Side chains and their partners: a minibinder against a DUF559 protein

The surface our binder covers belongs to a bacterial DUF559 domain-containing protein. It combines strands with neighbouring loops and parts of helices, and it mixes charged, polar and hydrophobic side chains. Against it lies a 63-residue minibinder with two helices. Nothing here is measured in a lab: structures and outcomes alike are computed predictions.

Target sequence: MSLPYNGNLIPQAKTLRKNMTPQEKKLWYQFLSKYSPRCQRQKAIADYIVDFYCHQARLVIELDGSQHYSGEGLEYDARRTEVLKKLGVEVVRFSNLDVDRNFRGVCEEIDRIIKSRRGVRKSPHGRRTSEKITPPVATRQPPR

Starting binder sequence: GLSKEERRILRKKRKVIRRFNRKMERLEKSGPGSDKVEYQIARAIKVFLYKYRKLSKALAAAQ

Predicted starting complex, target first:
């Protein structure tokens, strides 16, 4: 029996991959796993398994290289982002090339976004007394 | 309102999500970075997707 590929029954290859890509491993082990507030990988949210998630920032971080193998990838990503956004979760995406060629920039942008979302109120009145502003990964590991 | 069957399926879907997320946390603690743990993560994802989709299909059929 030769089965035509049924895209409806097989989620995008990105969620069925046996192992993380080298870029996903680099981002996880060199930055996100050491980051505060805590980040998680391969987190199930609603109908999706996301690459990385920071709950205190309600931020999903994904690498594009694991999600595109068909012409429907962009529409799937848009619908996924919309569903997550309705749950109060923002999605930021980077390419594998960004991780390979500008790793420091990727880490700095993630840090900036997390701090911005945890800081929530740009209003002058403080209130978030437990803000984690220190980027712990930057102390030792230069992103490259 | 949701039927009794629909509520039962939704409770199961939430349980499958919680179990998967707890399993991922345990795997991260047991030996991060090892090939064994990475393999176990990949298998856990496949099992989760299979179970969750089966429940989603059952939910659609119950509607």
């Amino acid at each position: 029996m030769s089965l035509p590929y049924n895209g409806n029954l097989i989620p995008q290859a990105k969620t069925l991959r046996k192992n993380m890509t080298p870029q996903e491993k680099k981002l996880w082990y060199q930055f996100l796993s050491k980051y505060s507030p805590r980040c998680q990988r391969q987190k199930a949210i609603a109908d999706y398994i996301v690459d990385f998630y920071c709950h205190q920032a309600r931020l999903v971080i994904e690498l594009d290289g694991s999600q595109h193998y068909s012409g429907e990838g962009l529409e799937y990503d848009a619908r996924r982002t919309e569903v997550l956004k309705k749950l109060g979760v923002e999605v930021v995406r980077f390419s594998n090339l960004d991780v390979d060629r500008n790793f420091r920039g990727v880490c700095e942008e993630i840090d900036r976004i997390i701090k911005s979302r945890r800081g929530v109120r740009k209003s002058p009145h403080g209130r978030r007394t437990s803000e984690k502003i220190t980027p712990p990964v930057a102390t030792r590991q230069p992103p490259r | 309102g949701l039927s009794k069957e629909e509520r039962r399926i939704l409770r199961k879907k939430r349980k499958v999500i919680r179990r998967f997320n707890r399993k991922m946390e345990r795997l991260e603690k047991s030996g991060p970075g090892s090939d064994k743990v990475e393999y176990q993560i990949a298998r856990a994802i496949k099992v989760f997707l299979y179970k969750y989709r089966k429940l989603s299909k059952a939910l659609a059929a119950a509607q």

We compare each variant with the working design, meaning the best so far, which is initially this starting binder.

If we introduce F20T in the first helix, should we expect the binder to improve? No, expect a steep decline. The binder's F20 rests against target A44 and I49, and with threonine the binder cannot be placed reliably. A small, polar side chain probably covers this hydrophobic patch poorly. We keep F20.

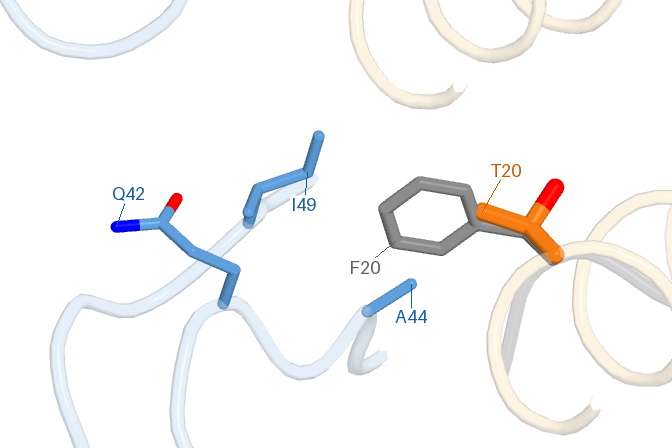
F20T is overlaid on the earlier pose near target Q42, A44 and I49, with the old side chain gray, the new one orange and target residues blue. Dashes in these pictures mark polar contacts in a single prediction; only those that persist from model to model count as bonds in the text.

How does E38H, in the second helix, affect the predicted favourability of binding? It goes down sharply. The glutamate makes a hydrogen bond to target Y29 and a salt bridge with target R41, while the variant has no dependable pose. Histidine lacks the negative charge, which likely costs it the pairing with arginine. The binder retains E38.

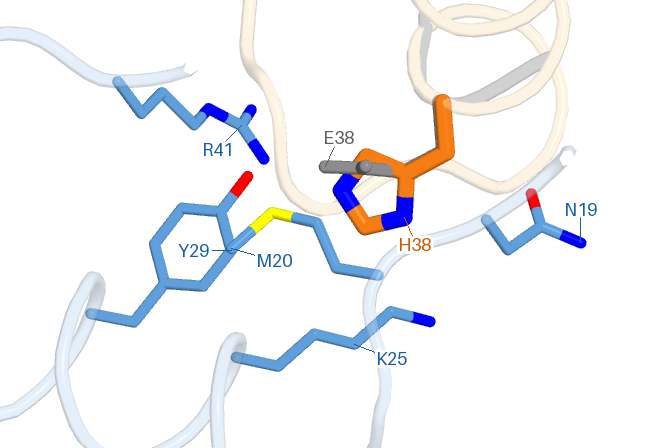
E38H is overlaid on the earlier pose, with target N19, M20, K25, Y29 and R41.

Is N21Q, in the first helix, likely to strengthen binding? No, it is predicted to weaken it greatly. The asparagine lies against target K43 and A44 and hydrogen bonds to the backbone of A44. Glutamine keeps the amide, yet the binder's placement becomes uncertain. A backbone partner can hardly move, so one extra carbon may spoil the geometry. We keep the asparagine.

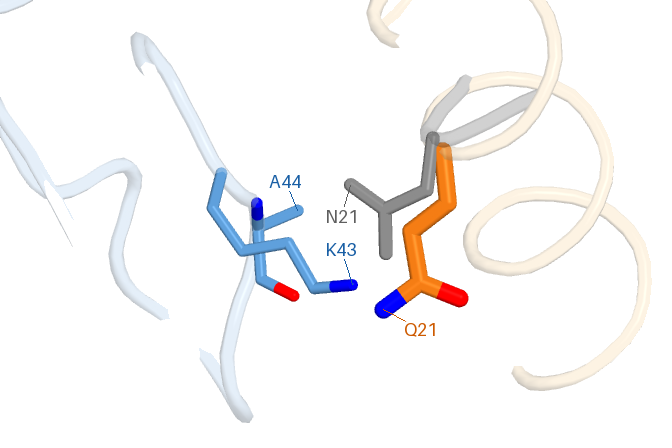
N21Q is overlaid on the earlier pose beside target K43 and A44.

Should we expect an improvement from M24L, a turn further along? No, expect a large decline. Methionine leans on target Q42, whereas leucine yields no trustworthy arrangement. Both are hydrophobic, so shape may be the issue, with leucine's forked tip fitting badly here. We set the change aside.

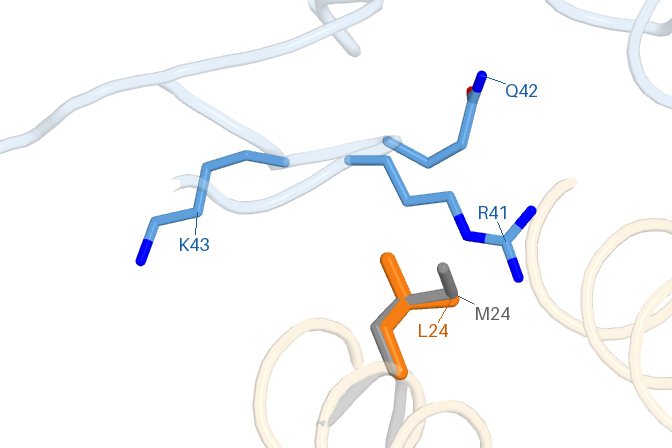
M24L is overlaid on the earlier pose beside target R41, Q42 and K43.

What happens to the computed favourability of binding with E28N, near the end of the first helix? It falls a long way. The glutamate touches target W28 and forms a salt bridge with target R41. Asparagine, which leaves the docking unresolved, is shorter and neutral and presumably cannot replace that attraction. The glutamate stays.

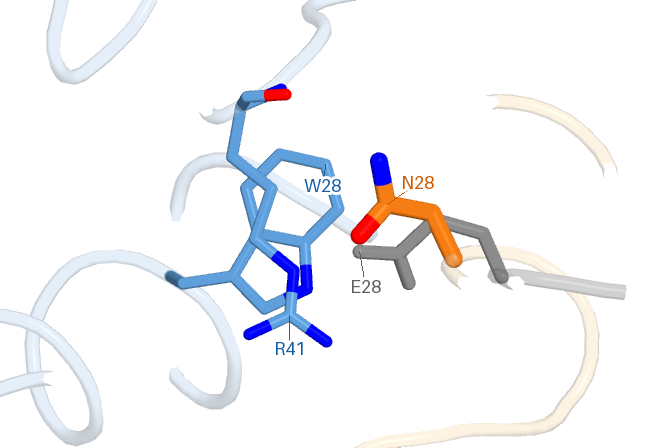
E28N is overlaid on the earlier pose beside target W28 and R41.

Is F20L likely to strengthen binding? No, weaker binding is predicted, though the loss is smaller than with threonine. No reliable pose shows what replaces the ring's contacts with target A44 and I49. Leucine preserves the hydrophobic character but may lack the reach, and we keep phenylalanine.

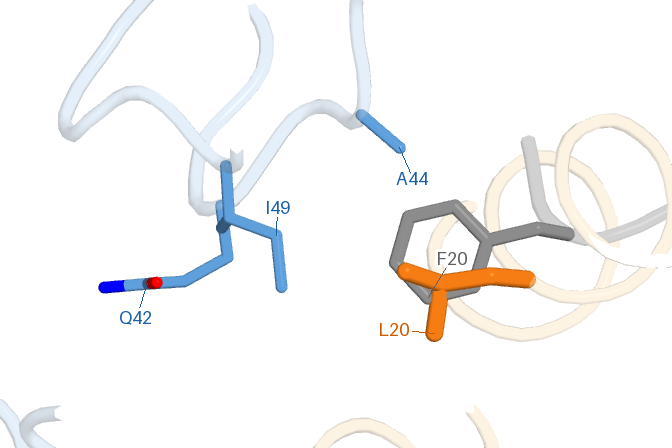
F20L is shown with target Q42, A44 and I49.

If we introduce F20M instead, should the binder improve? No, expect no meaningful change. Methionine holds the contact with target A44 and loses the one with I49, while the binder's M24 gains a contact with target R41. A long hydrophobic side chain seems able to stand in for the ring, but without an advantage the working design stays as it is.

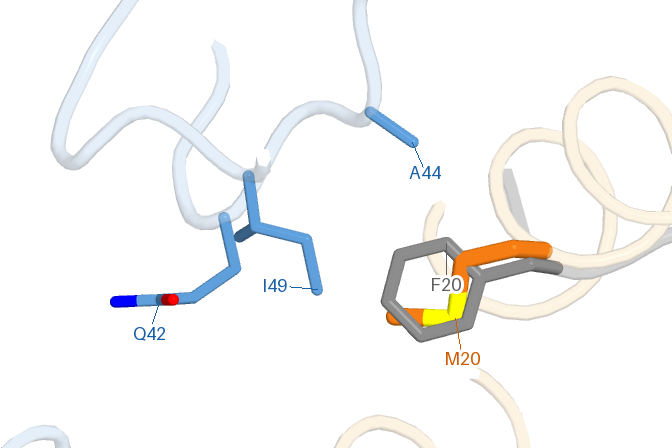
F20M is shown with target Q42, A44 and I49.

How is the predicted favourability of binding affected by I45L, in the second helix? It goes down. Isoleucine sits against target Q42, and with leucine the complex is poorly defined. The two have the same size and differ in where they branch, which suggests a contact sensitive to shape. We retain isoleucine.

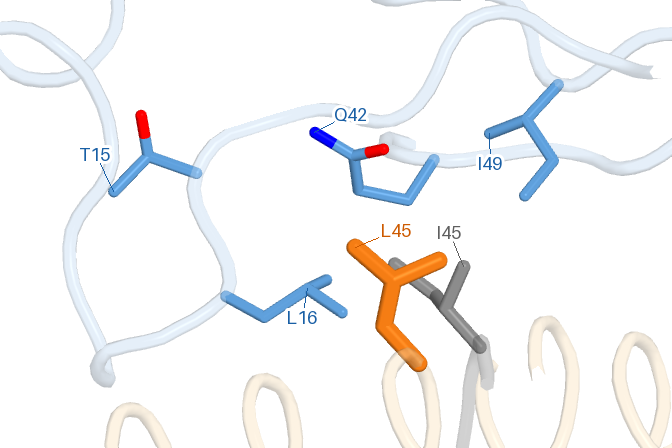
I45L is shown with target T15, L16, Q42 and I49.

Is N21L likely to tighten binding? No, it is predicted to weaken it severely, and no convincing pose emerges. Leucine is close to asparagine in size, but its side chain cannot hydrogen bond to the backbone of target A44, a plausible reason for the loss. We drop this change.

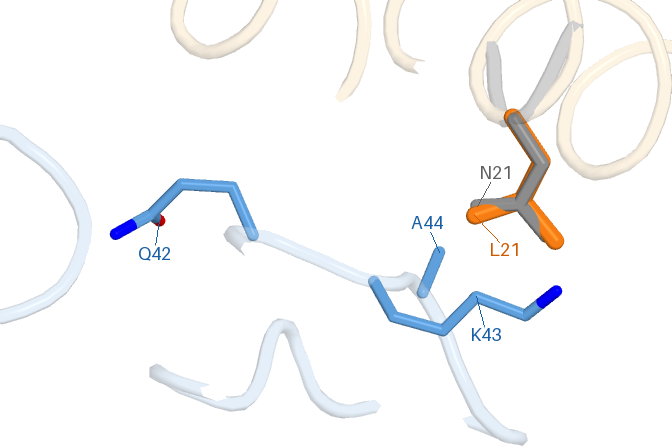
N21L is overlaid on the earlier pose beside target Q42, K43 and A44.

Should we expect K13H, earlier in the first helix, to help? No, expect a large decline. The lysine only grazes target D47, yet with histidine the binder has no reliable placement. So faint a contact does not explain the result, although a long, positive side chain near that aspartate may matter. Lysine stays.

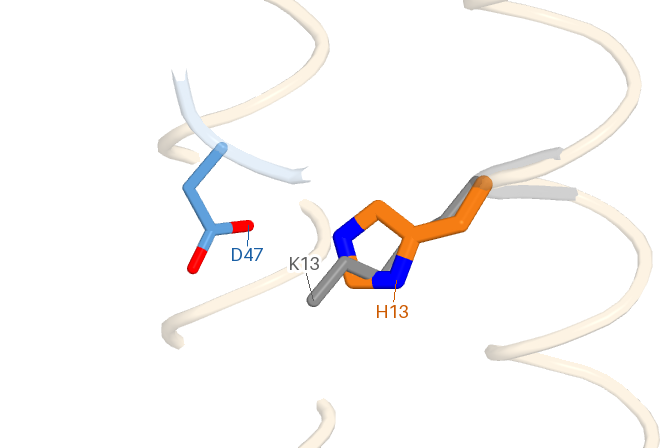
K13H is overlaid on the earlier pose beside target D47.

What does L49K, in the second helix, do to the modelled favourability of binding? It leaves it about the same. Leucine touches target T15, L16 and I49, while lysine finds no lasting partner. The binder shifts and its A42 meets target L16, which may compensate. A residue in contact is not necessarily indispensable, but with nothing gained we keep leucine.

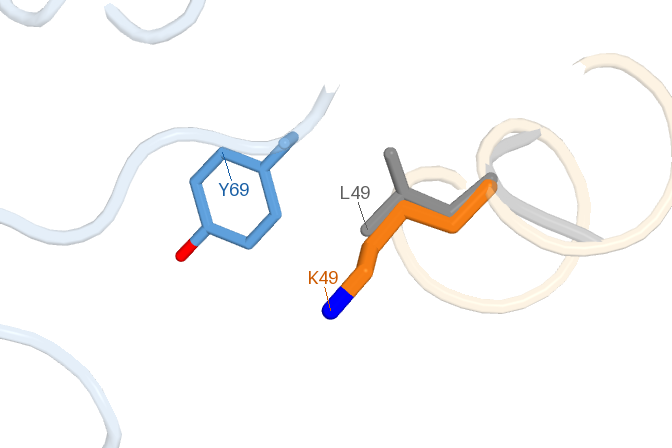
L49K is shown near target Y69, with the old binder overlaid on the new pose.

Is N21E likely to strengthen binding? No, much weaker binding is predicted, and where the binder sits is left in doubt. Glutamate is longer than asparagine, and its charged side chain has no hydrogen to donate, so it probably cannot reproduce the bond to the backbone of target A44. Asparagine remains.

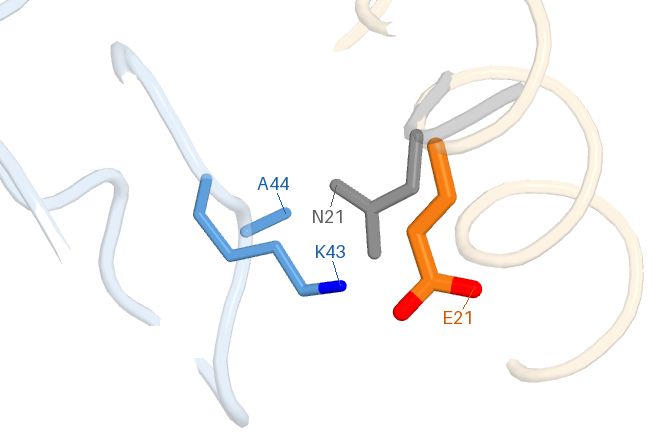
N21E is overlaid on the earlier pose beside target K43 and A44.

If we introduce M24R, should we expect the binder to improve? No, expect a steep decline. Methionine's contact with target Q42 gives way to an arrangement too uncertain to read. Arginine brings bulk and a positive charge close to target R41 and K43, so crowding or repulsion could be responsible. The working design is unchanged.

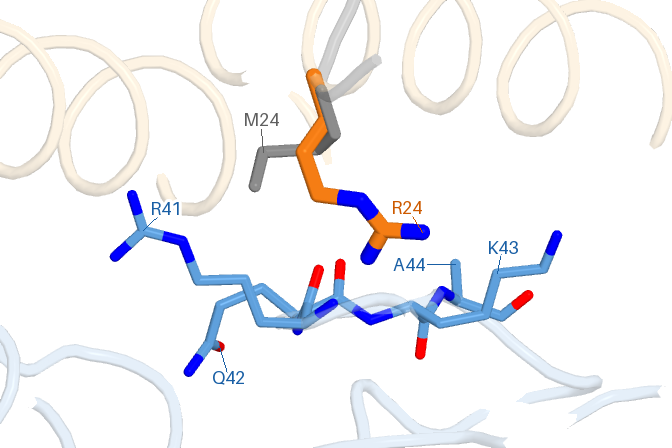
M24R is overlaid on the earlier pose beside target R41, Q42, K43 and A44.

How does K46R, in the second helix, affect the predicted favourability of binding? It is essentially unaffected. Lysine lies against target K18, positive beside positive, whereas arginine meets target I10 in a shifted pose. The binder's L49 trades target T15 for Y69, and its E25 loses a salt bridge with target R38. Gains and losses may cancel, and we keep lysine.

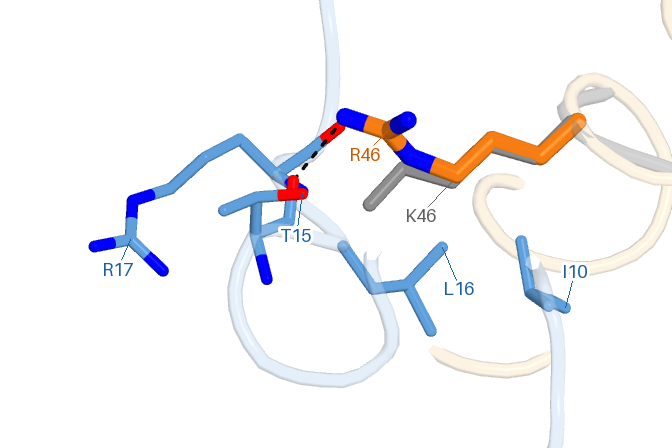
K46R is shown near target I10, T15, L16 and R17, with the old binder overlaid on the new pose.

Is N21S likely to tighten binding? No, it is expected to weaken it greatly, with no dependable pose to inspect. Serine can form hydrogen bonds but may be too short to reach the backbone of target A44. Taken with glutamine, leucine and glutamate, it suggests that this position needs both the length and the chemistry of asparagine, which we keep.

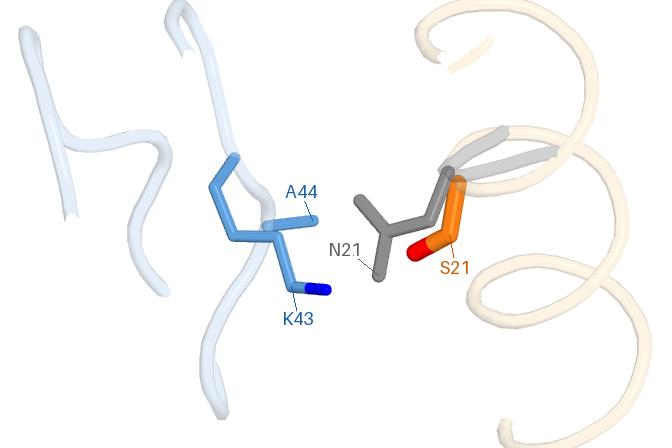
N21S is overlaid on the earlier pose beside target K43 and A44.

Should we expect an improvement from E28T? No, expect a large decline, and the binder's placement is again unresolved. Like asparagine at this position, threonine is short and uncharged, so the likely cost is glutamate's salt bridge with target R41, perhaps along with its contact with target W28. We retain glutamate.

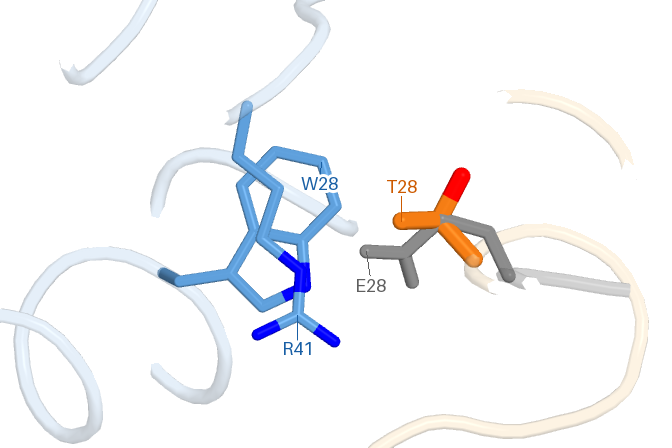
E28T is overlaid on the earlier pose beside target W28 and R41.

What happens to the computed favourability of binding with Y52M, in the second helix? It goes up sharply. Tyrosine lies against target D47 and hydrogen bonds to it, while methionine keeps the contact without the bond. The pose shifts, and other binder residues gather around that aspartate: K13 forms a salt bridge, S56 a hydrogen bond, and F48 rests against it. The binder's L49 loses touch with target T15. Replacing a rigid ring with a flexible chain may let the binder settle where several interactions outweigh those surrendered. Y52M joins the working design.

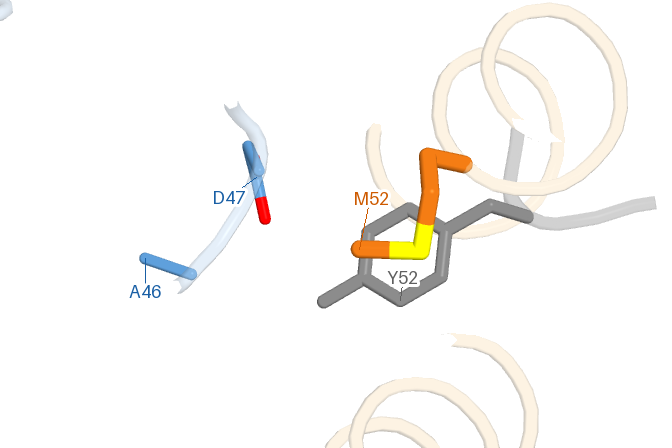
Y52M is shown with target A46 and D47.

Is M24V, added to this working design, likely to strengthen binding? Yes, stronger binding is predicted. Methionine leans on target Q42, whereas valine only brushes target R41 and Q42. The binder's I41 now reaches Q42, although its E38 loses the hydrogen bond to target Y29. The compact valine may leave room for the second helix to approach, which the larger leucine and arginine would not, though those were tried without Y52M. We carry M24V forward.

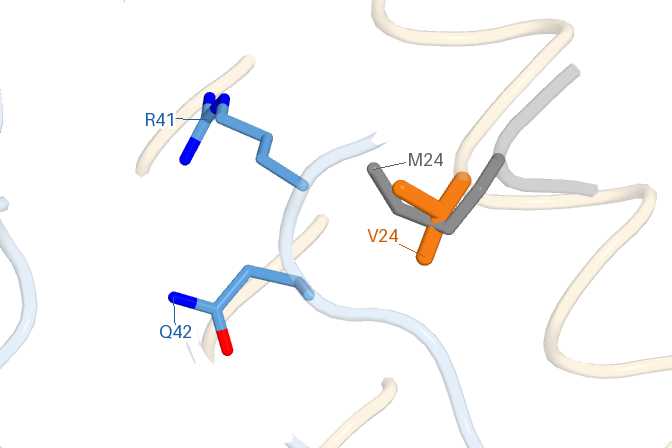
M24V is shown with target R41 and Q42.

The best design overall is M24V/Y52M, which is predicted to bind far better than the starting binder and has a confidently modelled interface.

Final binder sequence: GLSKEERRILRKKRKVIRRFNRKVERLEKSGPGSDKVEYQIARAIKVFLYKMRKLSKALAAAQ

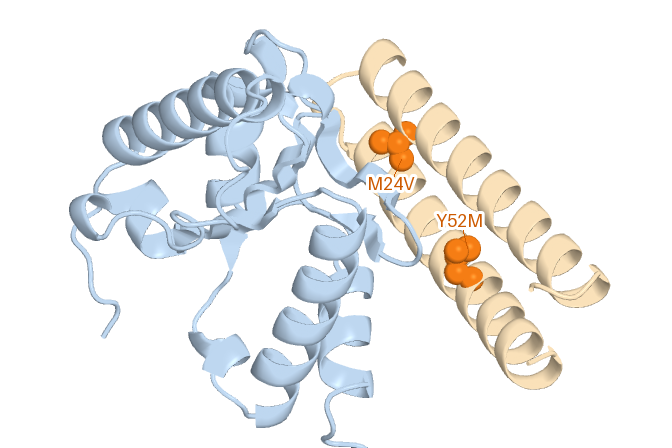
The whole M24V/Y52M complex is shown with the target pale blue, the binder pale orange and the changed side chains as orange spheres.

What, then, does this target want from a binder? Around target A44 and I49, the predictions favour a hydrophobic side chain with reach at binder position 20, phenylalanine or methionine, and asparagine at 21 to bond with the backbone of A44. Target R41 is best met by glutamates at binder positions 28 and 38. Near target Q42, they favour isoleucine at 45 and a compact valine at 24. Around target D47, they favour lysine at 13 and methionine over tyrosine at 52, with the binder's F48 and S56 joining in. Binder positions 46 and 49 appear more forgiving, each tolerating the change tried.

The predictions argue against changing the length or chemistry of the binder's N21, removing the negative charge at 28 or 38, putting threonine at 20, histidine at 13 or arginine at 24. They also warn against treating hydrophobic residues as interchangeable: leucine fares worse at 20, 24 and 45, so on this surface shape appears to matter alongside chemistry.